Designing a minibinder against holo-[acyl-carrier-protein] synthase

An arginine projects from a helix of gammaproteobacterial holo-[acyl-carrier-protein] synthase, among acidic and hydrophobic neighbours. It offers a binder both a charged tip to pair with and a long stem to lie against.

Target sequence: MMPTGTGIDIVEVERIKTILAQKNGPRFMQKILHASEISECQSYSNQAAYVAKRFAVKEAMAKALGTGIGTQLAFTDMYVEHDALGKPELKFTQDCTQRLNLQDKHVLLSIADEAAYAVAHVMLFAK

Starting binder, 87 residues: NVSDEDVETVVFRHRGREYELRLSEGMARQVKEILETGSLQLLRMVYLGLDQDDVEDPEAFRAFREFLRSIAPLIERRLEEARRARQ

The predicted pose of the binder on its target:
Amino acid sequence: MMPTGTGIDIVEVERIKTILAQKNGPRFMQKILHASEISECQSYSNQAAYVAKRFAVKEAMAKALGTGIGTQLAFTDMYVEHDALGKPELKFTQDCTQRLNLQDKHVLLSIADEAAYAVAHVMLFAK
Amino acid sequence: NVSDEDVETVVFRHRGREYELRLSEGMARQVKEILETGSLQLLRMVYLGLDQDDVEDPEAFRAFREFLRSIAPLIERRLEEARRARQ
């Protein structure tokens, strides 16, 4: 089985922190995070690191599809959940899934981070 | 008064006109970094992160968003040329 797409992205946490420090930093968070992630993020002491990881994931997915972020694939169309073992899984809104035929794909996600950086890798396979 | 020390003026040209935009020191540094490095990711972050309510001048703000949109394809073209040169 061969992948049909791959994308990788790296995000410097300080870049996110600078934006979140703005008066209207919460509006940036609303542009990047799905509602479920906004709720989860509120329990994190390092919100910039949280947002940096999600930004990297969503950029990596856009690269894997080749669409870029836009009307077909928005940041808020995507969210990360974790399975029983703590493995991250990328999920999509129903509308986005239908629009991009994501029901026909396996989407594999890996996330890594250090204090300064977050990295995400997405691989796509046809079902 | 303390906030005045944390603000920088970024000067840019768009469609033959010169504009000034007052930004926090951190945001001004990121704008300068976009121009110096050609980071498309940082450009998208700044574009999404800068809000009209964070700036004093709505006309300069609108011109700045158009400016960022106008330079993004130029950055993409330079990245494509660099990839071809390495092949």

This arginine, the target's Arg15, meets both the first and second helices of the starting binder. Each variant carries swaps in the best binder so far, the incumbent. All structures and binding effects are computed estimates that only experiments could confirm.

1. Swapping Arg22 to Glu and Gly26 to Ser is predicted to be damaging. Binder position 22 makes no steady contact in either form, while Ser26 gains a hydrogen bond to target Gln22. Among other shifts, binder Met27 leaves target Thr18 and Ile19, which may outweigh that gain.

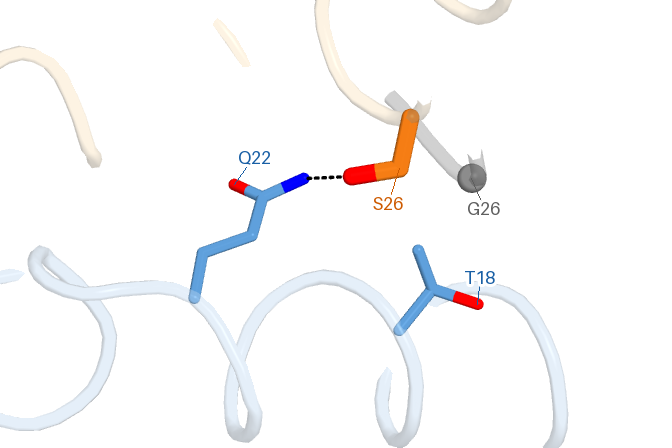
Gly26 to Ser beside target Thr18 and Gln22, with the old residue gray, the new one orange and the target's residues blue. In every panel, a dashed line is a polar contact in that particular model; some don't hold up in repeat predictions, and the text doesn't count them.

2. With Ser24 to Pro and Glu33 to Lys, computed binding goes down sharply. In the incumbent, Ser24 hydrogen-bonds to target Gln22 and Glu33 forms a salt bridge with target Arg15. Proline lacks the hydroxyl and lysine reverses the charge, but the variant cannot be placed reliably, so either explanation is conjecture.

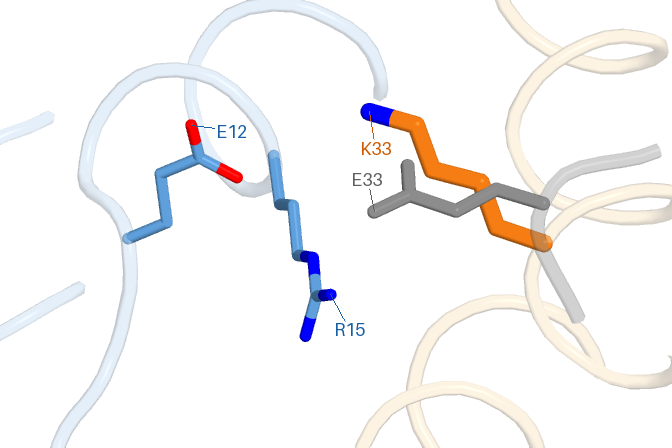
Glu33 to Lys, with target Glu12 and Arg15.

3. The variant with Glu33 to Phe and Asp54 to Asn is predicted to bind far worse. Phe33 rests against target Arg15 but cannot pair with its charge, and Asn54 loses the aspartate's hydrogen bonds to target Asn24. Either polar loss could be responsible.

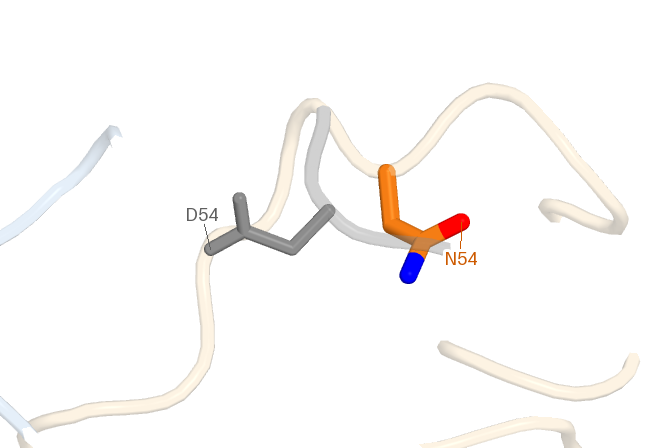
Asp54 to Asn, with the old binder laid onto the new pose and no target residue near enough to draw.

4. Changing Gln41 to Glu and Asp54 to Lys is predicted to destabilize the complex greatly. Gln41, on the binder's second helix, hydrogen-bonds to target Asp9 and the Ile10 backbone. Glutamate instead pairs with target Lys63 but sits near the acidic Asp9 and Glu59, which probably repel it. Lys54 also lets go of target Asn24.

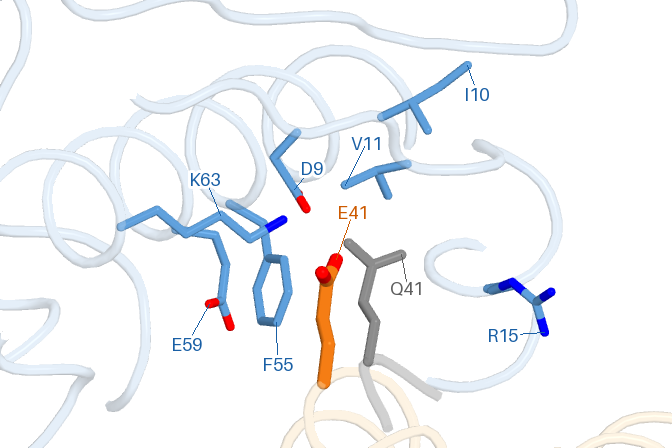
Gln41 to Glu among target Asp9, Ile10, Phe55, Glu59 and Lys63.

5. Glu33 to Trp with Arg44 to Tyr is far inferior by the score. Aromatic rings replace the binder's salt-bridge partners for target Arg15 and Glu59, respectively. Losing those charge pairs is a plausible cause, though no dependable structure shows where the rings go.

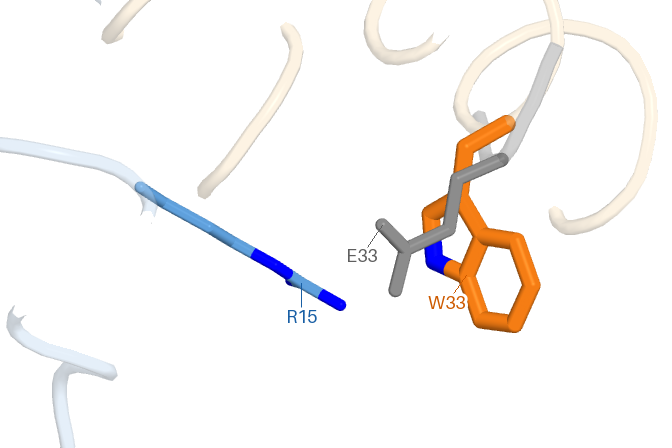
Glu33 to Trp beside target Arg15.

6. Glu33 to Leu and Arg44 to Ala are predicted to be severely damaging. The same salt bridges are removed, and again the binder's placement is uncertain. Since smaller side chains also fare badly, lost charge seems a likelier explanation than excess bulk.

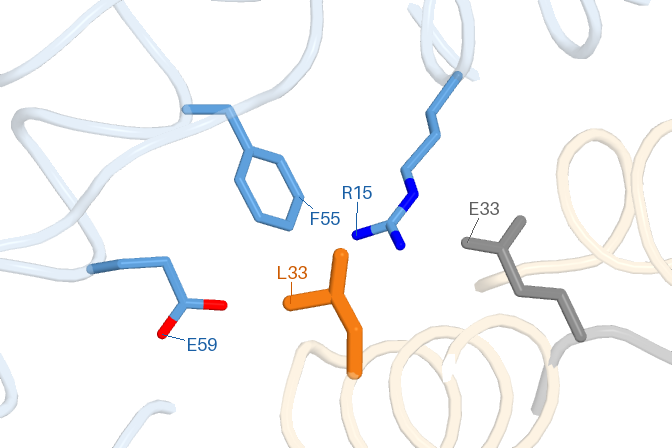
Glu33 to Leu, with the variant laid onto the earlier design's pose, near target Arg15, Phe55 and Glu59.

7. After Gln41 to Arg and Asp54 to Asn, computed binding goes down steeply. Arg41 forms a salt bridge with target Asp9 and keeps the bond to Ile10, but no longer lies against Phe55. As in variants 3 and 4, binder position 54 disengages and binder Gln30 loses its hydrogen bonds, so the arginine may not be at fault.

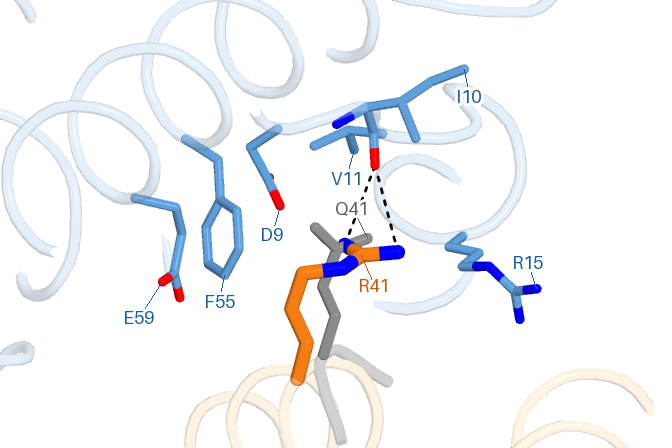
Gln41 to Arg among target Asp9, Ile10, Phe55 and Glu59.

8. Swapping Gly26 to Ser and Gln52 to Ile is predicted to be advantageous, and this variant becomes the incumbent. Where glycine only grazes target Thr18, Ser26 on the first helix nestles against it and forms a hydrogen bond. Ile52, in a loop, brushes target Lys31, while binder Gln41 loses its bond to target Ile10. Ser26 bonds to a different partner in the unsuccessful variant 1, so its value seems to depend on context.

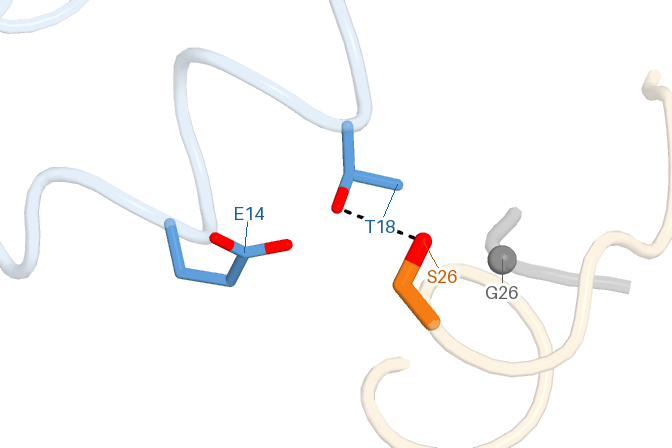
Gly26 to Ser, with target Glu14 and Thr18.

9. With Asp51 to Tyr and Glu56 to Thr, the design is predicted to bind worse. The incumbent's Asp51 forms salt bridges with target Arg27 and Lys31, and tyrosine touches both without answering their charge. Thr56 stays against target Gly70 but loses the hydrogen bond to the Thr71 backbone, perhaps for lack of reach.

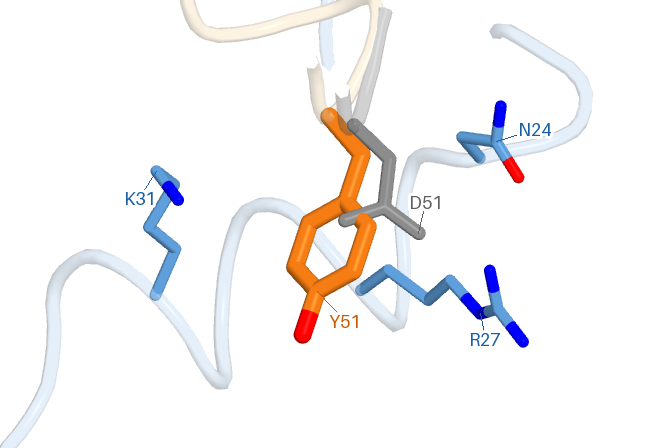
Asp51 to Tyr beside target Asn24, Arg27 and Lys31.

10. Arg22 to Glu with Leu40 to Glu is superior by the score, and both swaps carry forward. On the binder's second strand, Glu22 keeps the backbone hydrogen bond to target Gln22 acquired in variant 8 and adds a bond to the backbone of target Lys23. This edge is now engaged, which may explain the contrast with variant 1. Binder position 40 has no steady contact before or after, though an indirect contribution remains possible.

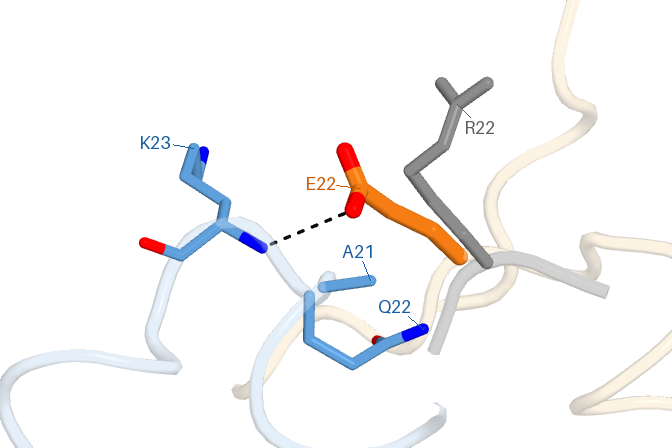
Arg22 to Glu beside target Ala21, Gln22 and Lys23.

11. Gln30 to Ser and Val55 to Trp are predicted to be tolerated, with computed binding about level, and the incumbent stays. The short Ser30 scarcely reaches target Arg15, against which glutamine rests. Trp55, like valine, only skims target Lys31, so its bulk appears to add little.

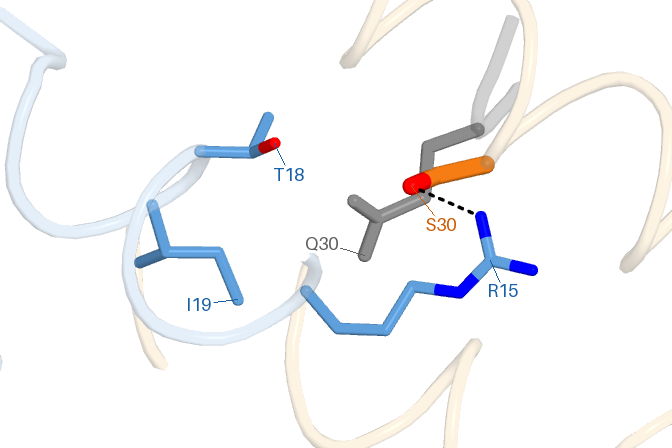
Gln30 to Ser, with target Arg15, Thr18 and Ile19.

12. With Leu42 to Asn and Val55 to Tyr, computed binding goes up, giving a new incumbent. Asn42 lies against target Arg15 as leucine does, and binder position 55 trades a glancing contact with target Lys31 for one with Ile69. An amide may suit the arginine's polar surroundings, but the contacts do not clearly explain the gain.

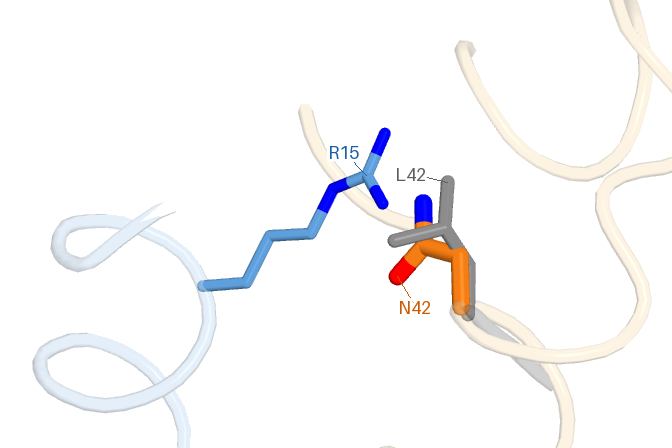
Leu42 to Asn beside target Arg15.

13. Swapping Glu22 to Leu and Asn42 to Asp is predicted to destabilize the complex. Leu22 retains the backbone bond to target Gln22, but its hydrocarbon side chain cannot bond to Lys23. Asp42 gains a salt bridge with target Arg15, which may be worth little because binder Glu33 already pairs with that charge.

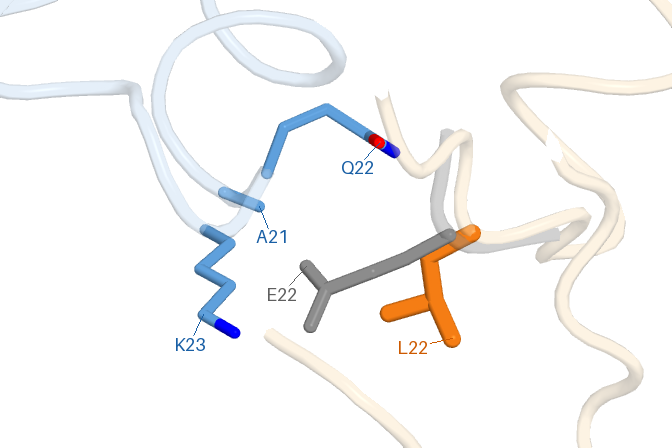
Glu22 to Leu, with target Ala21, Gln22 and Lys23.

14. Ser26 to Tyr together with Glu56 to Pro is predicted to be strongly damaging. Tyr26 spreads over target Glu14 and Thr18 but gives up serine's hydrogen bond. Pro56 loses hold of target Gly70 and Thr71, and binder Glu22 loses its bond to target Lys23. The added packing apparently cannot replace these polar contacts.

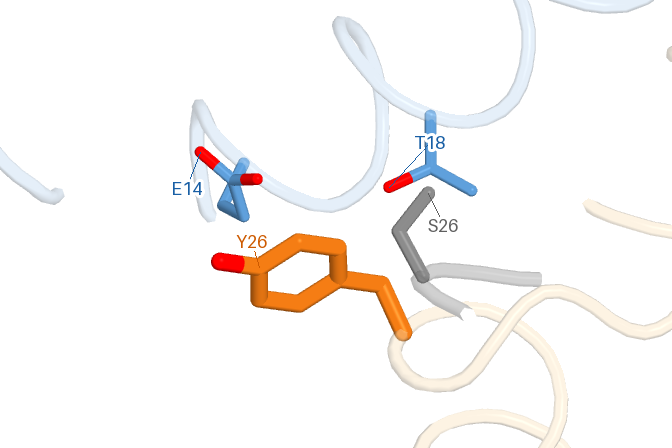
Ser26 to Tyr beside target Glu14 and Thr18.

15. The variant carrying Leu21 to Tyr and Glu56 to Pro is predicted to bind much worse. Binder position 21 hardly meets target Gln22 in either form. Pro56 again leaves the target's Gly70 and Thr71, and binder Ser26 loses its hydrogen bond to target Thr18. Two large setbacks implicate the proline, whose ring may constrain the binder's loop, although it is never tested alone.

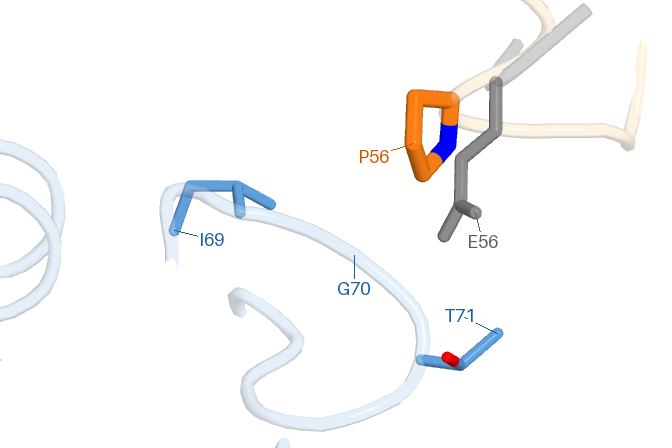
Glu56 to Pro, with target Ile69, Gly70 and Thr71.

16. Glu22 to Leu with Met45 to Gln is inferior by the score. Met45, on the second helix, fits against target Val11, Arg15, Ile16, Ile19 and Phe55, whereas glutamine keeps only Phe55. A polar amide probably suits this greasy patch poorly. Leu22 again forfeits the bond to target Lys23, so the cost cannot be assigned to one swap.

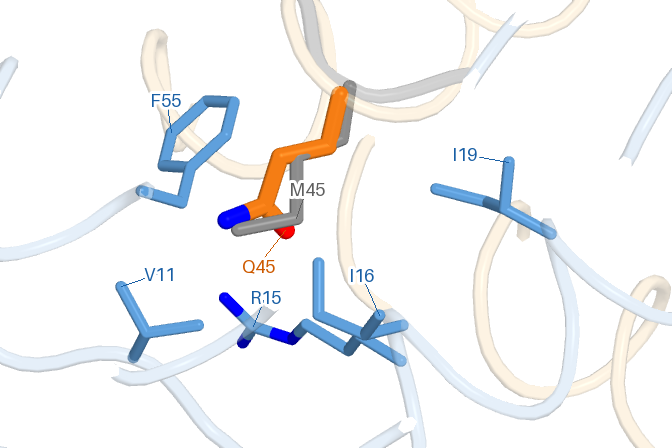
Met45 to Gln among target Val11, Arg15, Ile16, Ile19 and Phe55.

The best design overall is variant 12, which is predicted to bind far better than the start, with a confidently modelled interface. It carries Arg22 to Glu, Gly26 to Ser, Leu40 to Glu, Leu42 to Asn, Gln52 to Ile and Val55 to Tyr.

Final sequence: NVSDEDVETVVFRHRGREYELELSESMARQVKEILETGSEQNLRMVYLGLDIDDYEDPEAFRAFREFLRSIAPLIERRLEEARRARQ

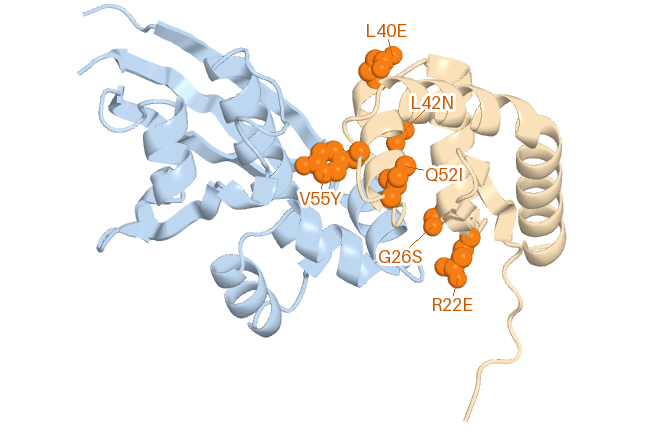
The whole final complex, with the target pale blue, the binder pale orange and the side chains that differ from the start as orange spheres.

Against this target, the predictions favor a hydrophobic centre ringed by polar contacts. Binder Met45 covers the patch around target Val11, Ile16, Ile19 and Phe55, while binder Leu48 meets target Phe28 and Phe75. Target Arg15 appears best served by an acid at binder position 33 and a neutral neighbour such as Asn42, with some latitude at position 30. A neutral amide at binder position 41 suits target Asp9 and Phe55.

At the rim, the favored binder has a small hydroxyl side chain at 26 for target Thr18, acids at 20 and 22 for target Lys23, an acid at 51 for target Arg27, and glutamate at 56 for the target's Thr71 backbone. Its own backbone at 48, 50 and 52 holds target Lys31.

Because swaps come in pairs, the cautions are inferences. The predictions disfavor binders that remove the acid at 22, 33, 51 or 56, especially with proline at 56, or that place a charge at 41, a bulky ring at 26 or a polar group at 45. They also favor leaving binder Arg44 and Asp54 alone, although neither keeps a steady contact in the final model.